Substitutions in a minibinder against a Devosia GNAT family acetyltransferase

A tryptophan lay on a strand of the target, an acetyltransferase (GNAT) family protein from Devosia, in a site that also held a phenylalanine, a lysine, an acidic loop and a helix. An 89-residue minibinder against this site was modified in rounds, each applied to the best design so far, called the baseline. All structures and changes in binding came from computation, and none was measured.

Target sequence: MGGVLRLRKHLSGPLLAPAWPAGVRLLPVSTVAPEALHAILETAYANGFGSVPAFADWWLSITSDEEYDPALVFIAADETDQPIGLALCWTGGFIKDIAVSQPWRGKGIGESLLHAVFAAFKHRGLEHVDLKVMAANAPAICLYHRVGMVEVAL

Starting binder sequence: NERLKELYEKFLAQDPKNFADFKEFMKEEGGGIRRELRRHRQESTSLEDDALQERAERFFVAFLRGGEDDFEALVEELKKIMKKAVYGT

Folding the sequences together gives this model.
Amino acid sequence: MGGVLRLRKHLSGPLLAPAWPAGVRLLPVSTVAPEALHAILETAYANGFGSVPAFADWWLSITSDEEYDPALVFIAADETDQPIGLALCWTGGFIKDIAVSQPWRGKGIGESLLHAVFAAFKHRGLEHVDLKVMAANAPAICLYHRVGMVEVAL
Amino acid sequence: NERLKELYEKFLAQDPKNFADFKEFMKEEGGGIRRELRRHRQESTSLEDDALQERAERFFVAFLRGGEDDFEALVEELKKIMKKAVYGT
């Protein structure tokens, strides 16, 4: 049961539009304090199987990367514009991180973030989007299957 | 990864002797090295390669912040990271 899976969404077929809960919307990364994004990831990785570097190192690492694109940072926010979910992607068609803050889980936000990601990469002409997930992370894998991602061989 | 091996061999052949030469090498090749190290991790299911990628990103942060006094440590760290990615050792 150990190990890591690579999952893929093929973008050639029809895609579902994101469906947001009432009061939830996407914000551009330029309107959000990046410390809030870091906090979402820190909390999500508190399970002991990963870590996030300290904020300043984390942000420098992301924003100095050639594959960083602010248009590929998907931020779900509540009605007061507080960030509650994040999908952070590389231009080459890879989801680096995806997380929803605990009070907001189970409301379809993760699914909607993924649909927004898929639509953005399809618009850019990519044929697929990938991520890696620990095989033991059954809730995440269930979500990824629901949005049509499939395991691919490496 | 054949491209990553080419970059590693190029780095060893350049053998920068000071921080200015190292910065010039990294200006030319650093982006490609970073991209290929990410690709190496993305194409692996090994937790060891995930850890190697984290180590590589710490290196790039340290390089971006570094100065002349960091030269020898940074050159040695990059050699070790790339060697491990190419040969597993």

In the starting model, binder helix 2 faced the acidic loop, with R34 paired to target D65, R35 to E66, and R38 to D65 and E67. Binder R38 also lay against the tryptophan, W90, and Q42 against target F94. Binder R41, S44 and D50 gathered around target K132, while T45 and L47 met target V4. Further along binder helix 3, E57, V61, L64 and R65 covered the target helix bearing D57, L60 and S61.

Round 1 made Q53Y in binder helix 3, which was predicted to strengthen binding and became the baseline. The glutamine had no stable contact with the target, and the tyrosine only grazed target D65. Binder Q42 also lost its backbone hydrogen bond to target R6, so the contacts did not explain the gain.

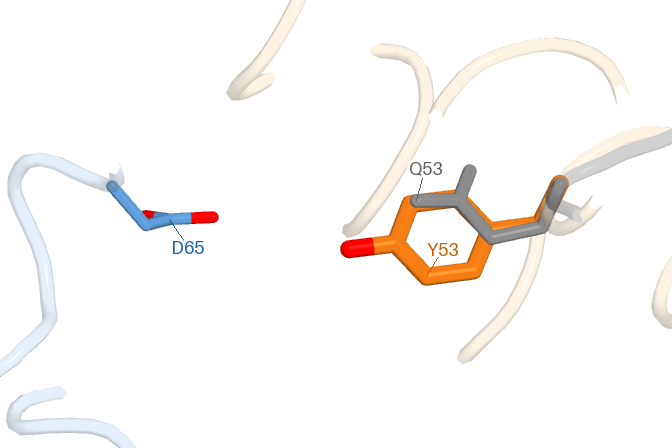
Q53Y beside target D65, with the old side chain in gray, the new one in orange and the target in blue. Only one of the repeated predictions is pictured each time, with dashes for its possible hydrogen bonds; a bond that most other predictions lack is treated as absent in the text.

Round 2 combined R41K, E57V and L64E, for a large predicted loss. The variant could not be placed reliably on the target. In the baseline, binder R41 rested against target K132, E57 hydrogen bonded to target S61, and L64 lay on target L60. Valine cannot form that side-chain hydrogen bond, and glutamate is a poor partner for a leucine, but the loss could not be assigned to any one substitution.

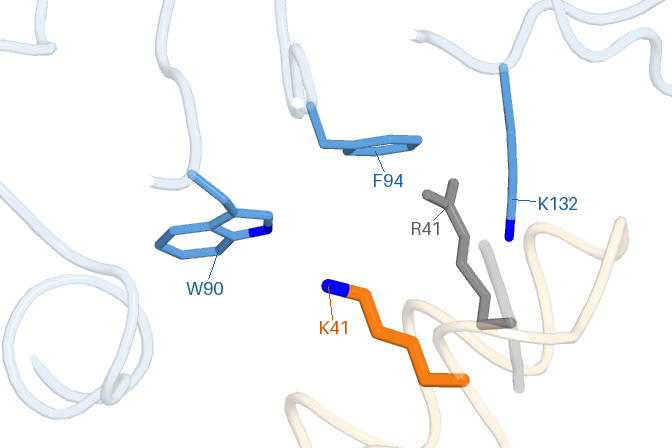
R41K with target W90, F94 and K132.

Round 3 tried R38E, E43Y and L47F, and predicted affinity decreased sharply. No dependable binding mode emerged. Binder R38 had formed salt bridges with target D65 and E67, E43 had brushed target R6 and L154, and L47 had covered target V4. A glutamate at position 38 would face like charges, a plausible cause, although the new aromatic rings may also have contributed.

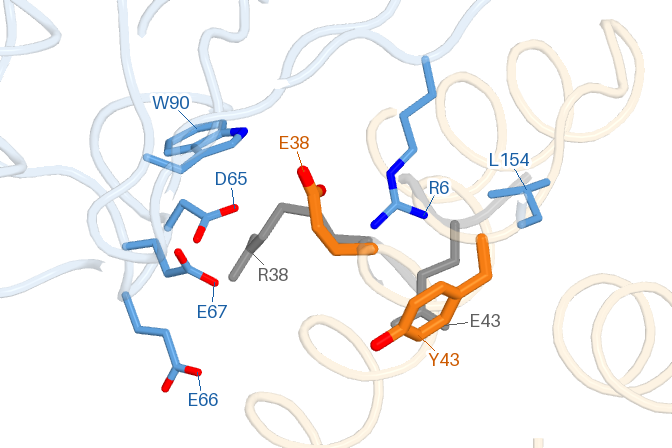
R38E and E43Y laid onto the earlier design's pose, with target R6, D65, E66, E67, W90 and L154.

Round 4 introduced R35G, R41I and L64H, which together were far inferior by the score. The binder's position was again uncertain. The substitutions removed the arginine paired with target E66 and replaced the side chains resting on target K132 and L60. Glycine also tends to loosen a helix, so the cost may have involved the binder's own structure.

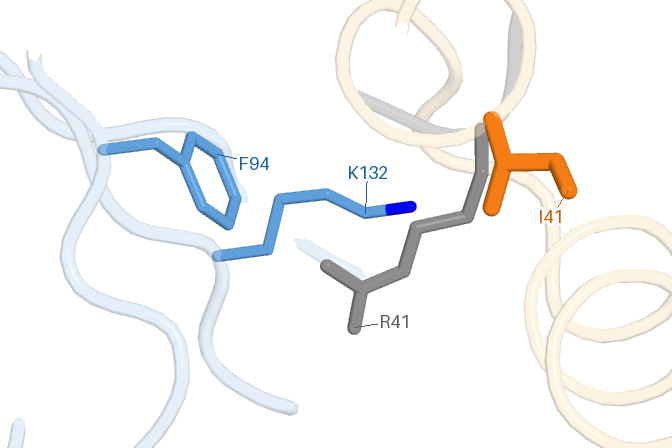
R41I near target F94 and K132.

Round 5 made E57A alone, in helix 3, and it was predicted to destabilize the complex greatly. The glutamate had hydrogen bonded to target S61 while sitting near the like charge of target D65. Alanine removed that repulsion but hardly reached S61. Binder R34 gained a hydrogen bond to S61 and lost one to the backbone of target S64, and binder Q42 recovered its bond to target R6. The glutamate's polar contact, perhaps along with an influence on R34, apparently outweighed its awkward charge.

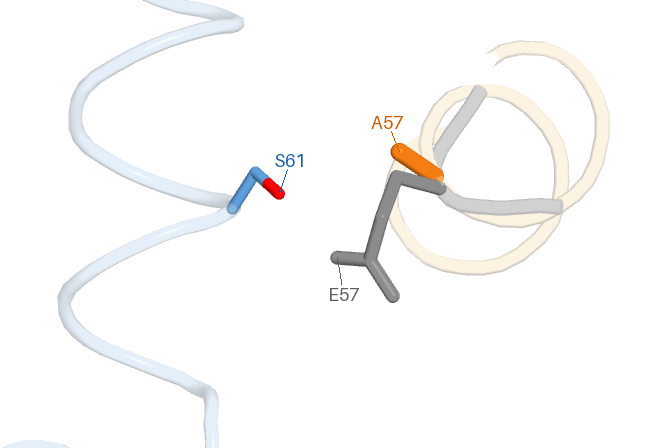
E57A opposite target S61.

Round 6 brought together R35Y, E57S and V61H and was predicted to weaken binding severely. The model gave no trustworthy arrangement of the complex. Tyrosine lacked the charge that binder R35 had offered target E66, serine had less reach toward target S61 than glutamate, and histidine added bulk where valine had fitted against target D57 and S61. Any of these could have mattered.

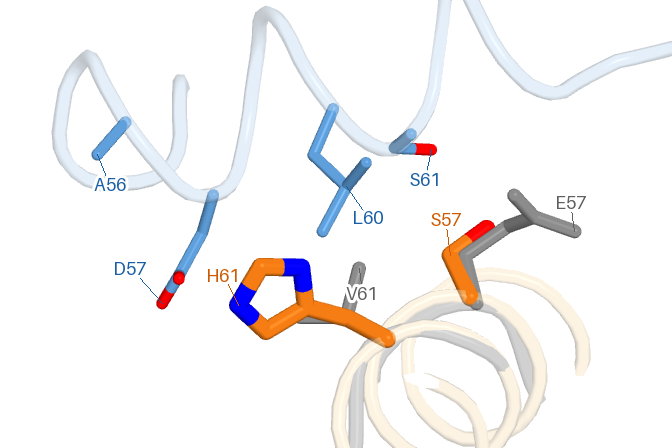
V61H and E57S superimposed on the earlier design's pose, with target A56, D57, L60 and S61.

Round 7 placed R34H, R41L and Q42M in helix 2, with a large predicted loss. Binder R34 had hydrogen bonded to target S61 and S64 besides pairing with D65, whereas histidine only skimmed D65. Binder L41 kept little contact with target K132, and R38 stopped packing against target E67.

There were new contacts too. Binder M42 lay against target W90 and F94 and made backbone hydrogen bonds to R6 and K132, Y53 reached W90, and R65 engaged target A56. These evidently did not make up for what was lost, and the Q53Y design remained the baseline.

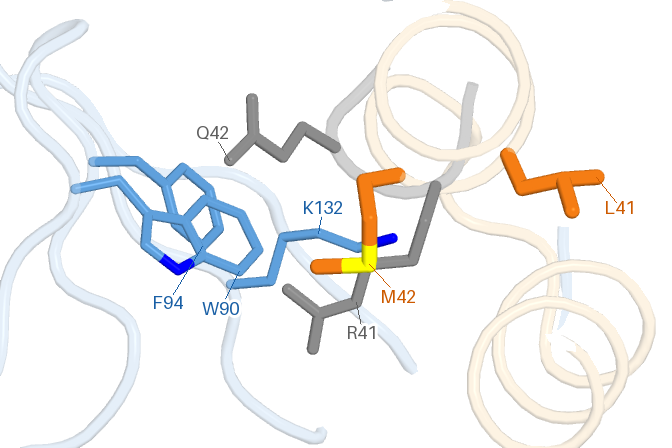
Q42M and R41L with target W90, F94 and K132.

Round 8 shortened a helix 2 side chain with Q42N. Predicted affinity increased, and the substitution was carried forward. Asparagine kept the contact with target F94, and the backbone hydrogen bond to target R6, absent from the baseline since round 1, returned. The shorter amide may have let this end of the helix settle against the target strands without disturbing other contacts.

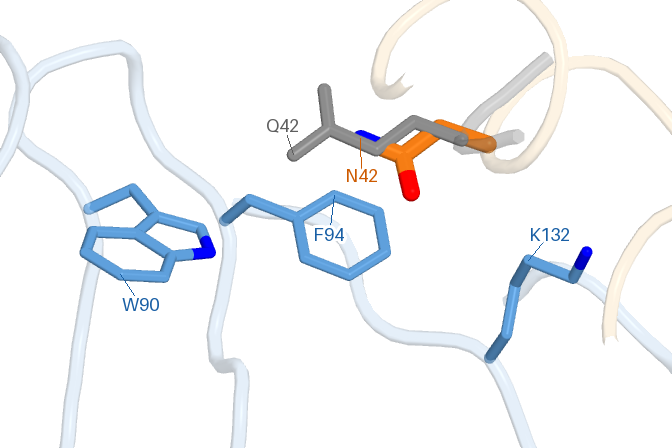
Q42N near target W90, F94 and K132.

Round 9 tested R41W, which left predicted affinity essentially unchanged and was not kept. Tryptophan preserved the packing and backbone hydrogen bond with target K132, removed the positive charge beside that lysine, and added contact with target W90 and F94. However, the salt bridges from binder R34 to target D65 and from binder D50 to K132 disappeared, and binder N42 came away from F94. The gains and losses seemed to cancel.

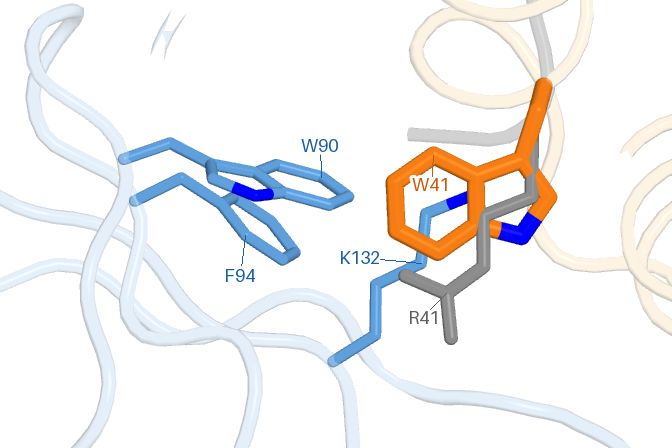
R41W beside target W90, F94 and K132.

Round 10 changed the same position with R41G, which was far inferior by the score. The backbone hydrogen bond to target K132 survived, but the side-chain packing was gone. Relieving the charge repulsion was therefore not enough. The position probably needed a substantial side chain against the lysine, and glycine may also have made helix 2 less stable.

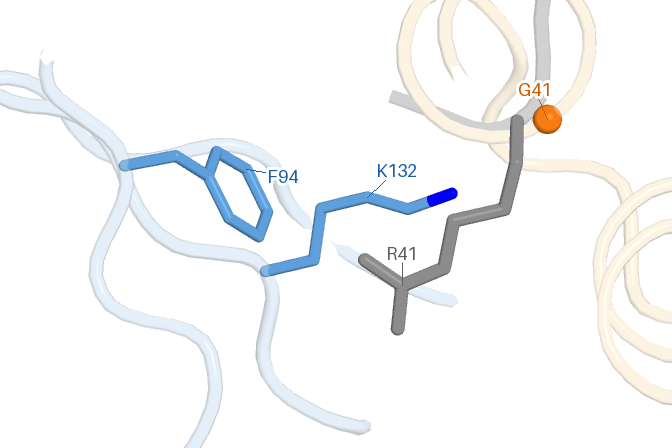
R41G with target F94 and K132.

Round 11 combined N42R, S44K and L64I and was predicted to destabilize the complex markedly. Binder R42 traded the backbone bond to target R6 for a salt bridge with E67 and lay against W90 and F94. In the binder loop, K44 retained the backbone bond to target K132, and in helix 3, I64 still met target L60. Binder E54 gained a hydrogen bond to target S51, while R34 lost its packing against target D65. These mixed changes did not clearly account for so large a loss.

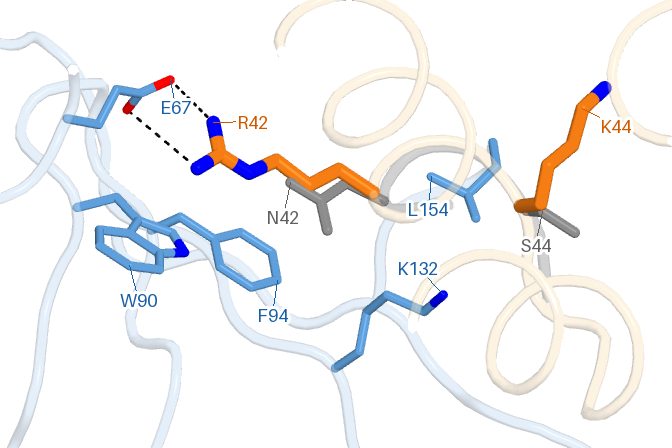
N42R and S44K with target E67, W90, F94, K132 and L154.

Round 12 made D50L in helix 3, and predicted affinity decreased steeply. The aspartate had formed a salt bridge with target K132, whereas leucine made only glancing contact with target V4 and M134. The negative charge was probably valuable as a partner for the lysine, especially with binder R41 nearby, and a marginal hydrophobic contact could not replace it.

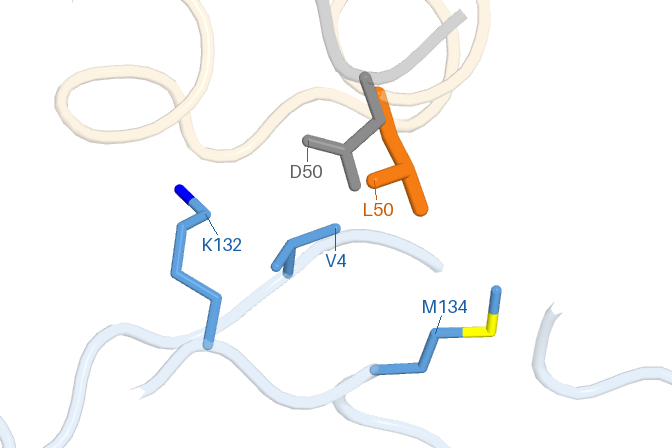
D50L near target V4, K132 and M134.

Round 13 tried A13N, R34Q and T89I, giving another large predicted loss. The variant had no well-defined placement. Neither binder A13 in helix 1 nor T89 at the C terminus had held a consistent target contact, while R34 had engaged target S61, S64 and D65. Removing that arginine was the likeliest cause, though it was not tested alone.

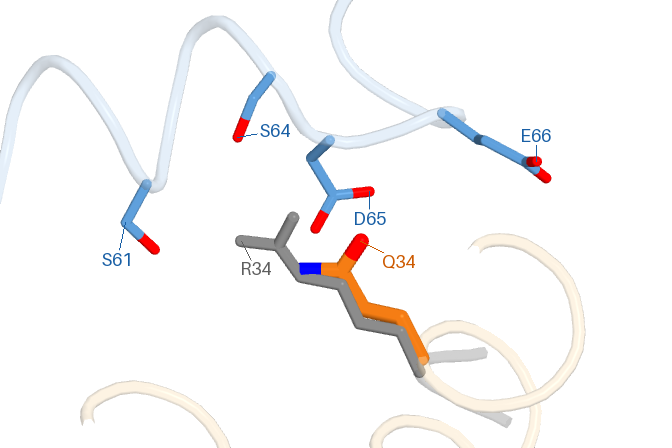
R34Q with target S61, S64, D65 and E66.

Round 14 introduced R35N, T45Y and E54S, which were predicted to weaken binding greatly. The docking was too uncertain to yield new contacts. In the baseline, binder loop residue T45 had nestled against target V4 and L154, its backbone hydrogen bonded to that of V4, and binder E54 had only lightly met target S51. Tyrosine may have crowded the loop, and asparagine could not reproduce the salt bridge from binder R35 to target E66.

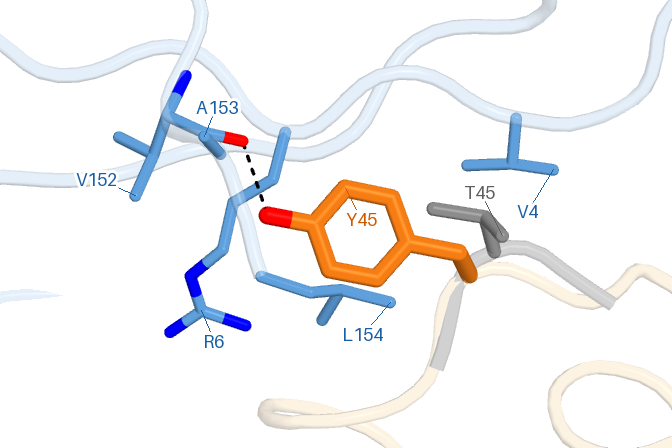
T45Y with target V4, R6, V152, A153 and L154.

Round 15 made R38Y in helix 2, and the result was far inferior by the score. The arginine had paired with target D65 and E67 and rested on W90, but tyrosine kept only a faint contact with D65. Binder R41 took over those interactions, while R34 lost its hold on D65 and on the backbone of target S61. This suggested that the acidic loop favored a positive charge delivered from position 38 itself.

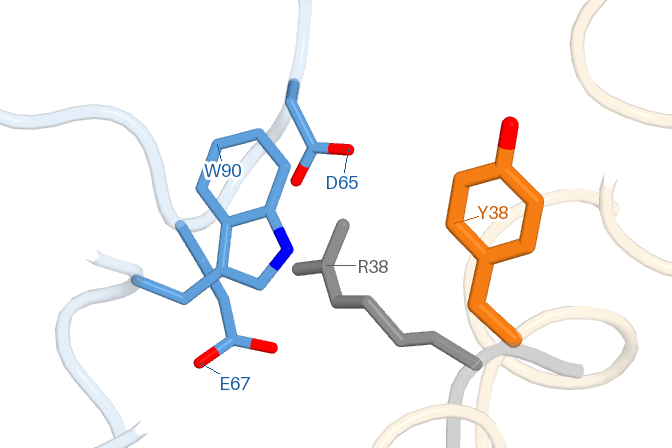
R38Y beside target D65, E67 and W90.

Round 16 combined R41W, N42Q and T45S, producing a predicted gain and a new baseline. Binder W41 again added packing against target W90 and F94 and kept the contacts with K132, but this time the salt bridges of binder R34 and D50 survived. The restored Q42 held both target F94 and the backbone bond to R6. Binder S45 gave up threonine's packing against target V4 and L154 while retaining the backbone pairing with V4. Elsewhere, binder Y53 settled against target W90 and E54 hydrogen bonded to target S51.

Since R41W alone had been neutral, the neighboring substitutions may have helped accommodate the ring, but their individual contributions were not separated.

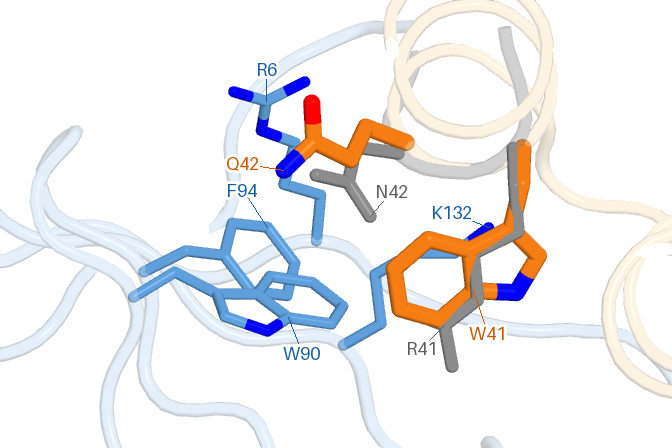
N42Q and R41W with target R6, W90, F94 and K132.

The round 16 design was the best overall. It differed from the start by R41W, T45S and Q53Y, was far superior to it by the score, and had a confidently predicted interface.

Final binder sequence: NERLKELYEKFLAQDPKNFADFKEFMKEEGGGIRRELRRHWQESSSLEDDALYERAERFFVAFLRGGEDDFEALVEELKKIMKKAVYGT

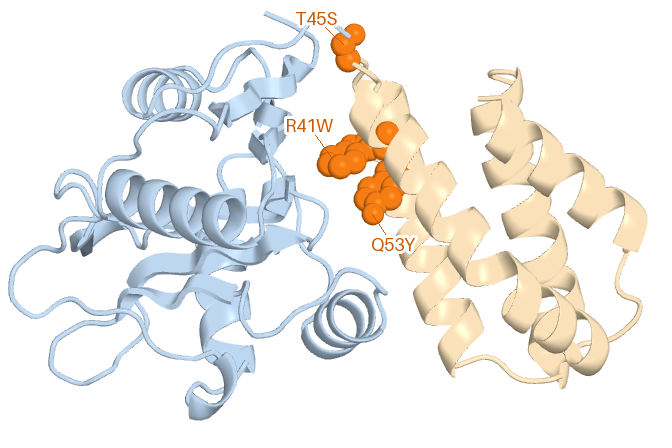
The whole final complex, with the target in pale blue, the binder in pale orange and the side chains that differ from the start as orange spheres.

Against this target, the predictions favored arginines at binder positions 34, 35 and 38, facing target D65, E66 and E67. The evidence was most direct for R38, since the others were changed only in combinations. They also favored an aspartate at binder position 50 for target K132 and a glutamate at 57 for target S61. Around target W90 and F94, the preferred binder had tyrosine at 53, an amide at 42 with its backbone bonded to target R6, and a large side chain at 41, best as tryptophan together with Q42 and S45. Small polar residues at binder positions 44 and 45 made the loop's backbone bonds, and L47, V61, L64 and R65 covered target V4 and the target helix, though none of these was varied alone.

The predictions disfavored replacing the binder's charged partners for the target with nonpolar or aromatic residues, and stripping position 41 to glycine. Combinations that put an acid at binder position 38 or 64, or a ring at 45 or 61, also fared badly. Added aromatic packing brought a predicted gain only when the existing salt bridges stayed intact.